Q: The target is the ASCH domain-containing protein from Candidatus Acetothermia bacterium, and the binder is a nanobody. Each chain is numbered sequentially along the sequence shown.
Target sequence: MYLPMFAESIRRIQRGEKTTTLRSLKYTYAIGEKLTLEGTDLLIEITDRKQITVPDDLTPKIARGEGYESVQEMVEALKARYRGNYVMPQWLYTFTLIKSKTSVTKTAV
Starting binder sequence: QVQLQESGGGLVQAGGSLRLSCAVSGITLSILNMYWYRQAPGKQRELVAIITSGGNINYADSAKGRFTISRDNTKNTVYLQMDNLKPEDTAVYYCNARDTSGSYWGQGTQVTVSS

Computed backbone of the complex, before any changes:
């Protein structure tokens, strides 16, 4: 099963900087399910899923898990993505990188 | 300049069908992830369907089994076929395109489903 991801997000995952993905769909992915990042040989495992409200539920931990330096950086990125009109509901998926064919051998949990 | 133009909205009776189109210009469709969103009055905008550049498709629960997203790269156009429409499907429908650097939006097309 494939998970679509932009190239910059894939690089952040490989560097251990991104350990979550925020999605506008409640995917049927089970906790423990292994997914291939679309267009790569990279494999991730889903370890948690929760519904959140943006921007109100955003925390420094969530921003860091998405690969942002701050909540403010994440808020500005979401505003740009949605032209200021946030899409709801949002689902936060936590994952670990399992398999890589690149030089990235250590993953954030 | 990248432009997205939705069409195919209108008034339809419950149980009826509509086909929405999103014509893309200024960028080649085959490299884009394409999304349909909708927003009813007084409600937050919600995702309806995704088709990725790699051809992976996902639907919101409310659309699953009734709506079909597709793309025609030769016409640079994405479609949303909506069958068995219900009054709760009444909304403005927006197409959205994303690539590695940007997010592009159409102006929306109104879909109204009467009971």
The structures and binding effects discussed here are plausible, but all of them are computed predictions and none is a measurement. Take first the mutant T52N+G54P+N56Y, with all three substitutions in CDR2. Is it predicted to be a poorer binder of the target than the starting design?

A: Yes, a poorer binder, by a plain margin in the predictions. In the starting design, the binder's T52 packs against the target's P4 and E38 and hydrogen-bonds to E38. N56 also hydrogen-bonds to E38, while G54 only grazes it. For the mutant, the model finds no placement it trusts, so there are no new contacts to compare. All three substitutions fall around E38, and disturbing that polar cluster may be the cause, but they came together and none can be blamed alone. The starting design remains the current lead.

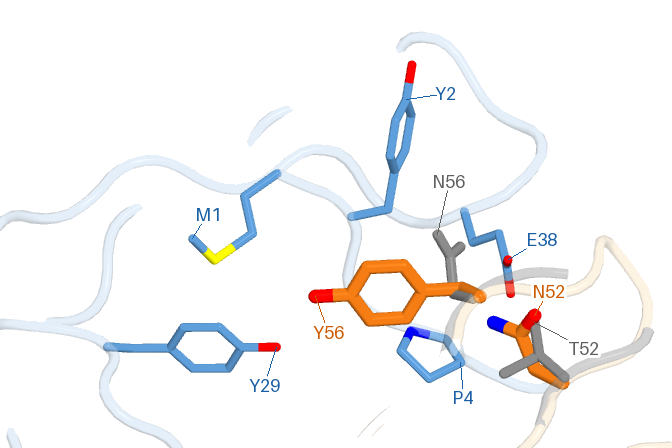
Close-up of T52N and N56Y laid onto the earlier pose, with the old side chains gray, the new ones orange and the target's M1, Y2, P4, Y29 and E38 blue. Each close-up shows one of several predicted models, with close polar atoms joined by dashes; the description keeps to bonds found in a majority of the models.

Q: Next is G54K+G55S+R98M, two substitutions in CDR2 and one in CDR3. Is binding predicted to stay unchanged?

A: No, predicted binding goes down, and by a lot. In the current lead, G54 and G55 make only slight contact with the target's E38. R98 does more: it lies against the target's F6, although it also sits near R81, which carries the same positive charge. The mutant has no dependable modelled pose. R98M removes a charge and G54K adds one, so the balance of charge changes in both loops, but the trial cannot say which substitution does the harm. The current lead is kept.

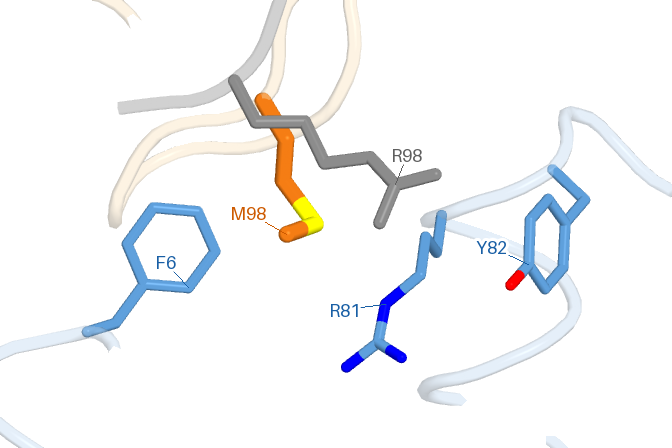
Close-up of R98M laid onto the earlier pose, with the target's F6, R81 and Y82.

Q: What about G54D+D99Y+Y104L, one substitution in CDR2 and two in CDR3? Is the binder's predicted affinity left intact?

A: Yes, predicted affinity is about the same, though the binder sits differently on the target. D99 and Y104 of the current lead hardly touch the target, at F6 and R83 respectively. In the mutant, Y99 and L104 both pack against the target's F6, while D54 has no steady contact. The added contact with F6 is what one expects of an aromatic and an oily side chain. Why it brings no net gain is not clear from the contacts. With no improvement, the mutant is not carried forward.

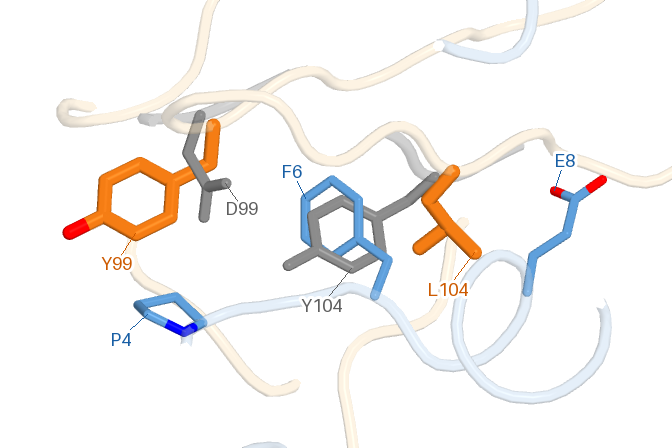
Close-up of D99Y and Y104L, with the old binder laid onto the new pose and the target's P4, F6 and E8 shown.

Q: Now N33H+G102K, one substitution in CDR1 and one in CDR3. Is the pair predicted to be deleterious to binding?

A: No; it is predicted to be advantageous, by a plain margin. N33 merely brushes the target's F6, whereas H33 packs on P4 and E38. K102 only skims F6, where G102 had no steady contact at all. Elsewhere, the binder's S53 gains a hydrogen bond to the target's E38, and T100 gains a backbone-to-backbone hydrogen bond with A7, while S103 stops packing on R81. Histidine's larger ring probably helps it reach P4 and E38, but the pair was tried together and shares the credit. This mutant becomes the current lead.

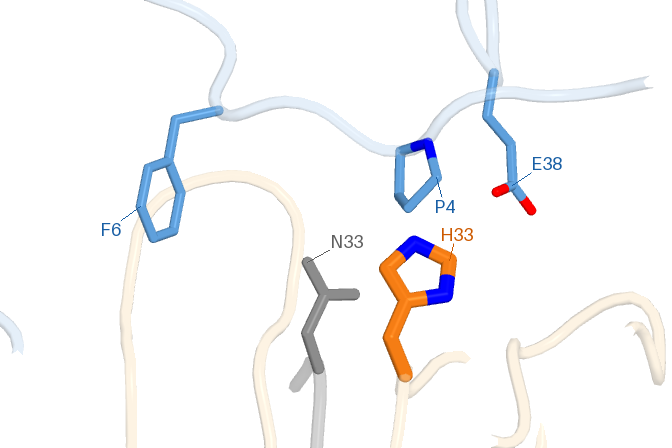
Close-up of N33H, with the target's P4, F6 and E38.

Q: On that lead, consider Y59R+D99E+S101E, one substitution in CDR2 and two in CDR3. Is this mutant predicted to be a poorer binder than the current lead?

A: No, an equivalent binder, as far as the predictions can tell. E101 forms a salt bridge with the target's R81, as opposite charges should, where S101 only grazed F6. R59 and E99 touch the target as lightly as the residues they replace, at L25 and F6. Other contacts are traded: H33 now packs on F6, N56 hydrogen-bonds to E38 and S103 packs on R81, but Y37 loses its packing on Y82, S53 its bond to E38 and T100 its backbone bond with A7. Those losses may offset the new salt bridge. The current lead stands.

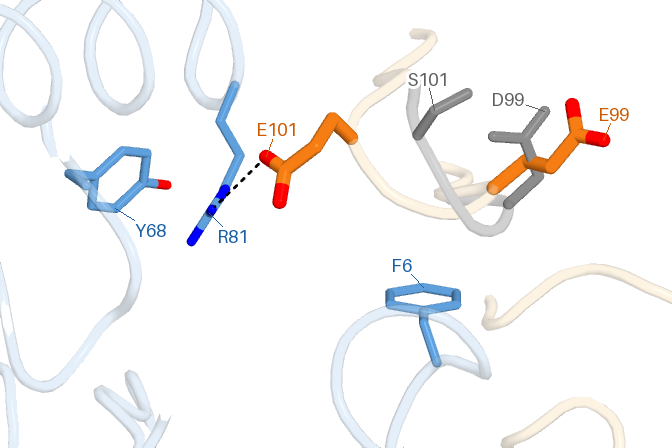
Close-up of D99E and S101E, with the old binder laid onto the new pose and the target's F6, Y68 and R81 shown.

Q: Take G54F alone, in CDR2. Is predicted binding unchanged?

A: No, predicted binding goes down sharply. G54 has no side chain beyond a hydrogen and only just meets the target's E38. Phenylalanine puts a large aromatic ring there, and the model no longer gives a pose worth trusting. The contacts do not show what goes wrong, so the result says only that this background does not accept the ring. The current lead keeps G54.

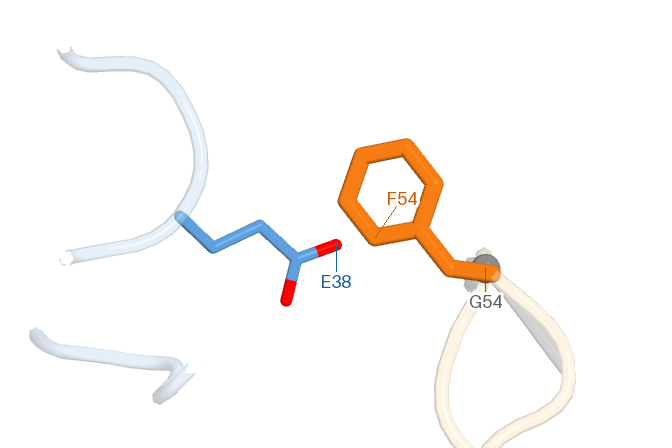
Close-up of G54F laid onto the earlier pose, with the target's E38.

Q: And S53T alone, also in CDR2? Is the predicted affinity left intact?

A: No, predicted affinity drops plainly. S53 hydrogen-bonds to the target's E38 in the current lead. Threonine keeps the hydroxyl group and adds only a methyl, yet the interface can no longer be placed with confidence. So small a change would not obviously cost the bond, and the contacts leave the drop unexplained. The substitution is not kept.

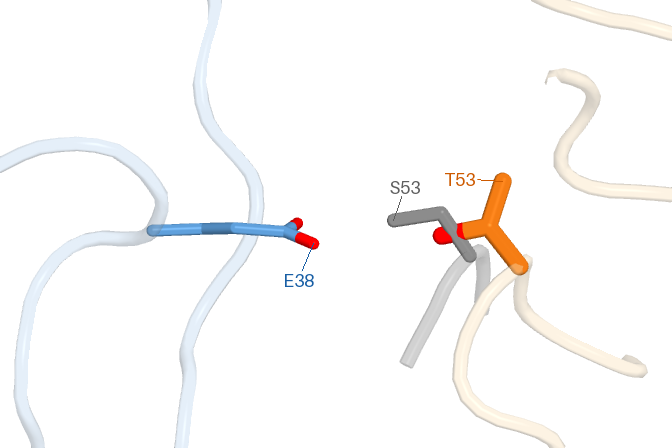
Close-up of S53T, with the target's E38.

Q: At the same position, is S53D predicted to be deleterious to binding?

A: Yes, deleterious, and heavily so in the predictions. S53 is a neutral partner for the target's E38. Aspartate brings a negative charge towards a residue that is already negative, and repulsion between the two is the likely reason that no reliable pose emerges. The current lead retains S53.

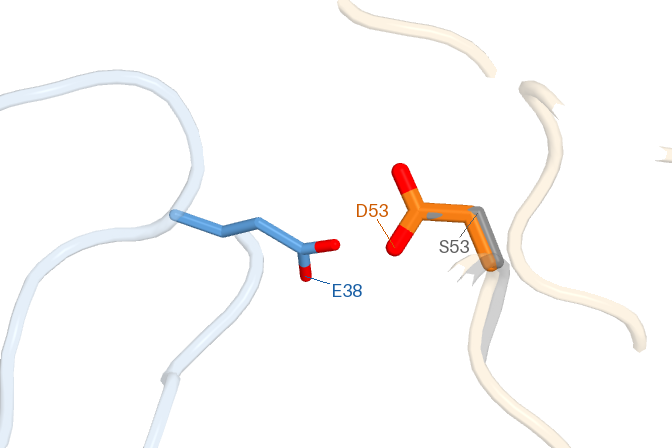
Close-up of S53D laid onto the earlier pose, with the target's E38.

Q: Next is T52K+G54V+S101R, two substitutions in CDR2 and one in CDR3. Is it predicted to be a poorer binder than the current lead?

A: Yes, a much poorer binder in the predictions. T52 packs on the target's P4, while G54 and S101 only graze E38 and F6. None of the three replacements can be given a trustworthy contact, because the pose itself is uncertain. One possible contributor is S101R, since the earlier E101 reached the target's R81 and an arginine there could meet like charge. That stays a guess, as the three were not separated. The current lead does not change.

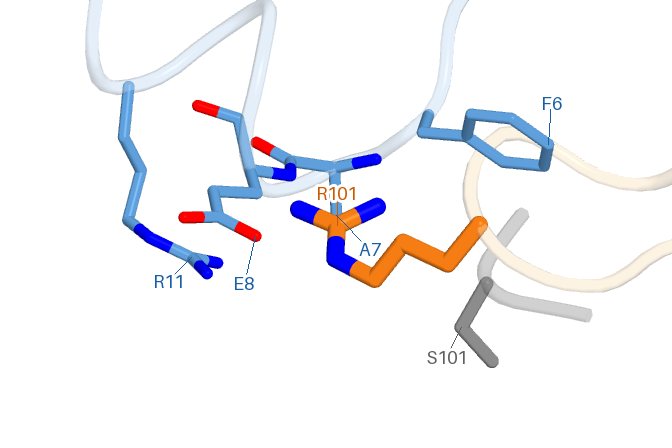
Close-up of S101R laid onto the earlier pose, with the target's F6, A7, E8 and R11.

Q: Consider R98Q by itself, in CDR3. Is predicted binding unchanged?

A: No, predicted binding goes down, by a large margin. R98 packs on the target's F6. Glutamine is polar too, but it is shorter and has no charge, and the model loses its confident pose. The likely reading is that a long, positively charged side chain suits the face of F6 better than a neutral one. Here the substitution stands alone, so the loss belongs to it. R98 stays in the current lead.

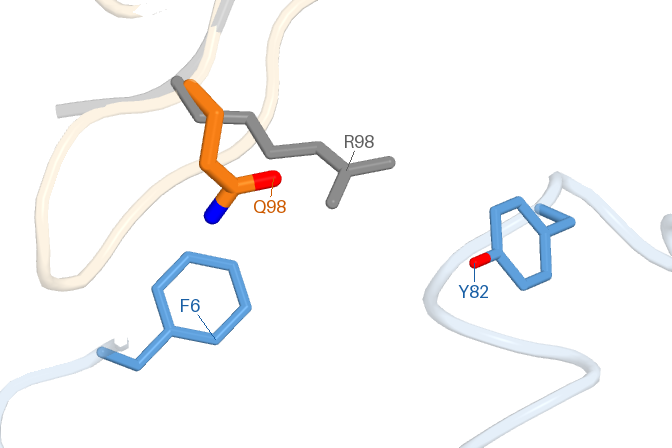
Close-up of R98Q laid onto the earlier pose, with the target's F6 and Y82.

Q: What of I50V+T52I+T100S, two substitutions in CDR2 and one in CDR3? Is the predicted affinity left intact?

A: No, predicted affinity actually increases, by a plain margin. The contacts change little. V50 is smaller than I50 and only skims the target's L25, where isoleucine packed on it. I52 still packs on P4, as T52 did, and S100 keeps the backbone-to-backbone hydrogen bond with A7. An oilier residue against P4 may be what helps, but the three came as a set and no one of them can claim the gain. This mutant is the new current lead.

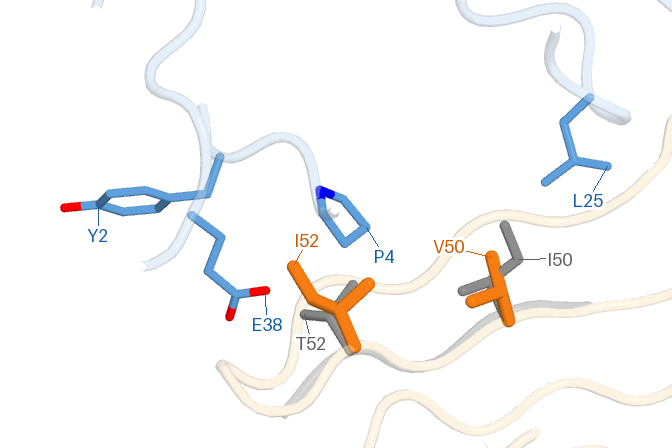
Close-up of I50V and T52I, with the target's Y2, P4, L25 and E38.

Q: On this lead, is H33N+S53R+N58W, one substitution in CDR1 and two in CDR2, predicted to be deleterious to binding?

A: Yes, strongly deleterious in the predictions. H33N undoes an earlier change, giving up a histidine that packs on the target's P4 and hydrogen-bonds to E38. S53 also hydrogen-bonds to E38, and N58 packs on Y27. With all three replaced, the model offers no pose to rely on. Losing H33 or forcing a bulky tryptophan in beside Y27 could each be responsible, and this trial cannot choose between them. The current lead is retained.

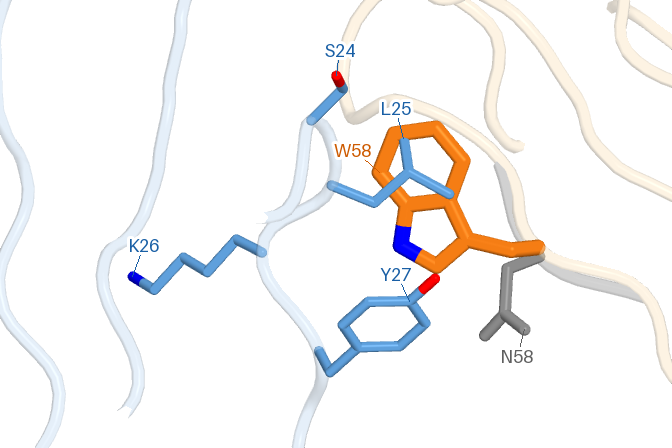
Close-up of N58W laid onto the earlier pose, with the target's S24, L25, K26 and Y27.

Q: Now S100Q alone, in CDR3. Is it predicted to be a poorer binder than the current lead?

A: No, an equivalent binder in the predictions. S100 meets the target's A7 through a backbone-to-backbone hydrogen bond, and Q100 makes the same one. Because the side chain takes no part in that bond, a longer polar one probably matters little. As nothing is gained, S100 stays.

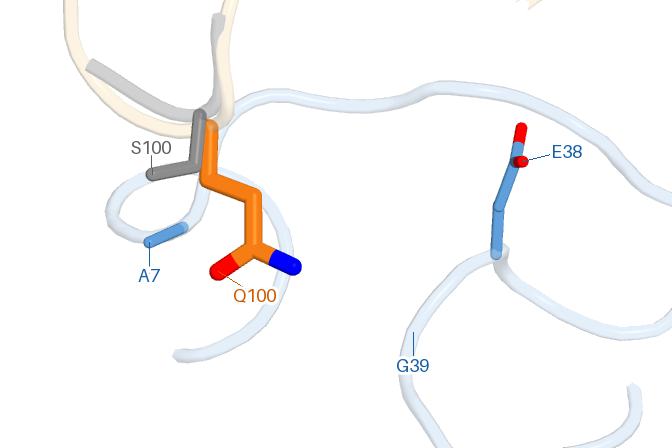
Close-up of S100Q, with the target's A7, E38 and G39.

Q: Is predicted binding unchanged by D99Y+S100T+S101W, all in CDR3?

A: No, predicted binding goes down by a large margin. D99 and S101 touch the target's F6 only lightly, and S100 holds the backbone bond with A7. The mutant has no pose the model can vouch for. S100T merely restores a residue that an earlier lead carried, so the two large aromatic residues are likelier suspects, probably because of their bulk. They were not tested apart. The current lead goes on unaltered.

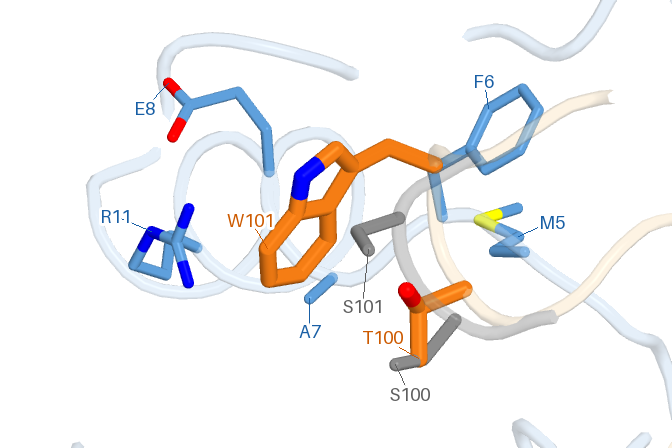
Close-up of S100T and S101W laid onto the earlier pose, with the target's M5, F6, A7, E8 and R11.

Q: Take S53R alone, in CDR2. Is the predicted affinity left intact?

A: No, predicted affinity increases plainly. The hydrogen bond from S53 to the target's E38 gives way to a salt bridge from R53 to the same residue. Opposite charges attract, which probably accounts for the gain. It also suggests that R53 was not, by itself, what spoiled the earlier H33N+S53R+N58W mutant. R53 enters the current lead.

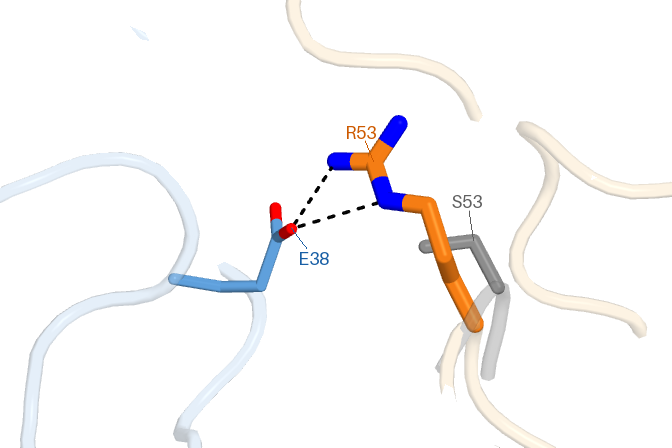
Close-up of S53R, with the target's E38.

Q: Is R53E then predicted to be deleterious to binding?

A: Yes, severely deleterious in the predictions. R53 holds a salt bridge with the target's E38, and glutamate reverses the charge, setting negative against negative. Repulsion is the probable cause, in keeping with the earlier S53D result, and again no credible pose is found. The current lead keeps R53.

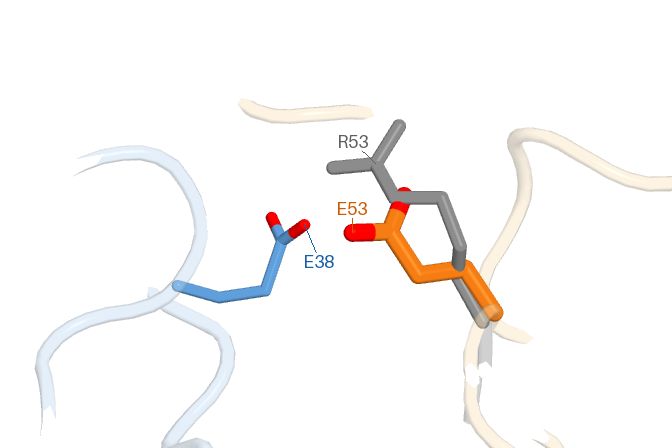
Close-up of R53E laid onto the earlier pose, with the target's E38.

Q: Consider G54F on the current lead, which now has V50, I52, R53 and S100. Is it predicted to be a poorer binder?

A: No, it is a better binder, by a plain margin in the predictions. G54 has no steady contact here, while F54 packs on the target's Y2 and E38. An aromatic ring beside Y2 is a plausible source of the gain. The same substitution did badly on the earlier lead, so its value seems to depend on its surroundings, though which of the intervening changes matters is not resolved. F54 joins the current lead.

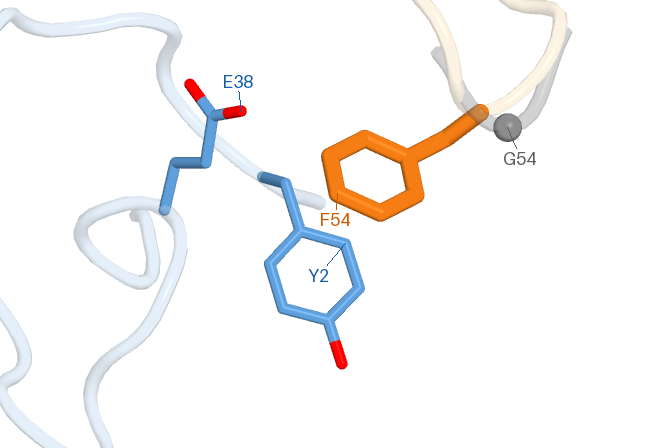
Close-up of G54F, with the target's Y2 and E38.

Q: And S101V alone, in CDR3? Is predicted binding unchanged?

A: Yes, essentially unchanged. Both S101 and V101 only graze the target's F6. Swapping a small polar side chain for a small oily one probably matters little where contact is so slight. The current lead keeps S101.

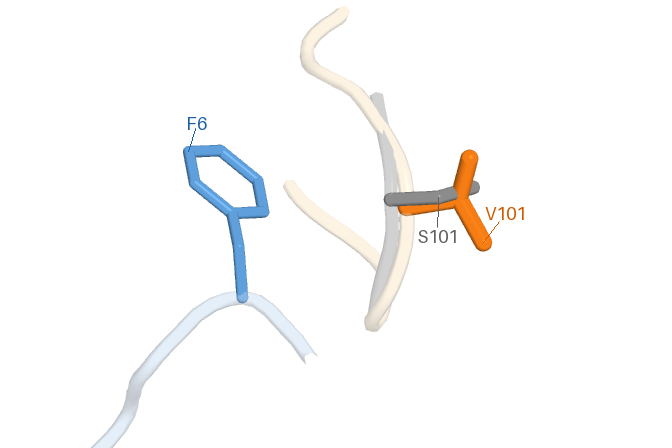
Close-up of S101V, with the target's F6.

Q: Which design is the overall best, and how does it compare with the start?

A: It is the lead that took in G54F. Relative to the start it carries N33H+I50V+T52I+S53R+G54F+T100S+G102K, and it is predicted to bind far better, with a confidently modelled interface.
Best design sequence: QVQLQESGGGLVQAGGSLRLSCAVSGITLSILHMYWYRQAPGKQRELVAVIIRFGNINYADSAKGRFTISRDNTKNTVYLQMDNLKPEDTAVYYCNARDSSKSYWGQGTQVTVSS

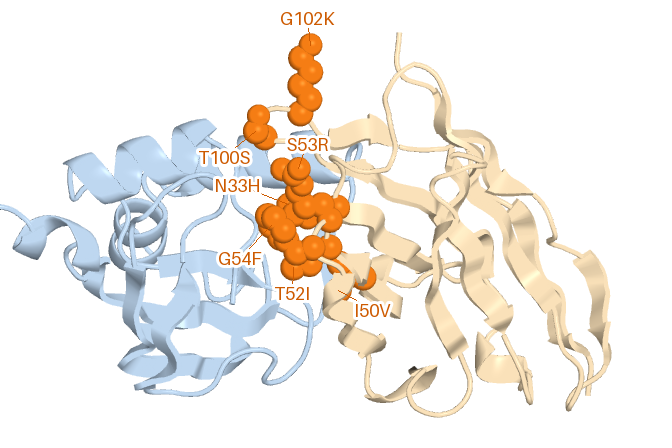
The whole complex of the best design, with the target pale blue, the binder pale orange and the side chains that differ from the start as orange spheres.

Q: What, then, does this target want from a binder?

A: The predictions favor a positive charge at binder position 53, facing the target's E38. Arginine gains there, aspartate and glutamate lose heavily, and even threonine loses for reasons unknown. Position 98 should stay arginine against F6, since glutamine alone is costly. Position 54 favors a large aromatic residue beside Y2 and E38, but only in the later background.

Other preferences are less certain because the changes came in groups. Histidine at 33 suits P4 and E38, and an oily residue at 52 suits P4; asparagine and lysine at 52 appear only in losing groups. Position 100 works through its backbone bond with A7 and tolerates serine or glutamine. Position 101 accepts valine, while arginine and tryptophan there appear only in losing groups, so bulk is best avoided.

The framework was not varied, but it carries much of the modelled interface and is best left alone: Y37 on Y82 and V87, R45 pairing its backbone with Y86 and M88, L47 on S24 and L25, and W105 on Y82 and R83. Above all, avoid negative charge facing E38, and judge a bulky substitution in the background where it will be used.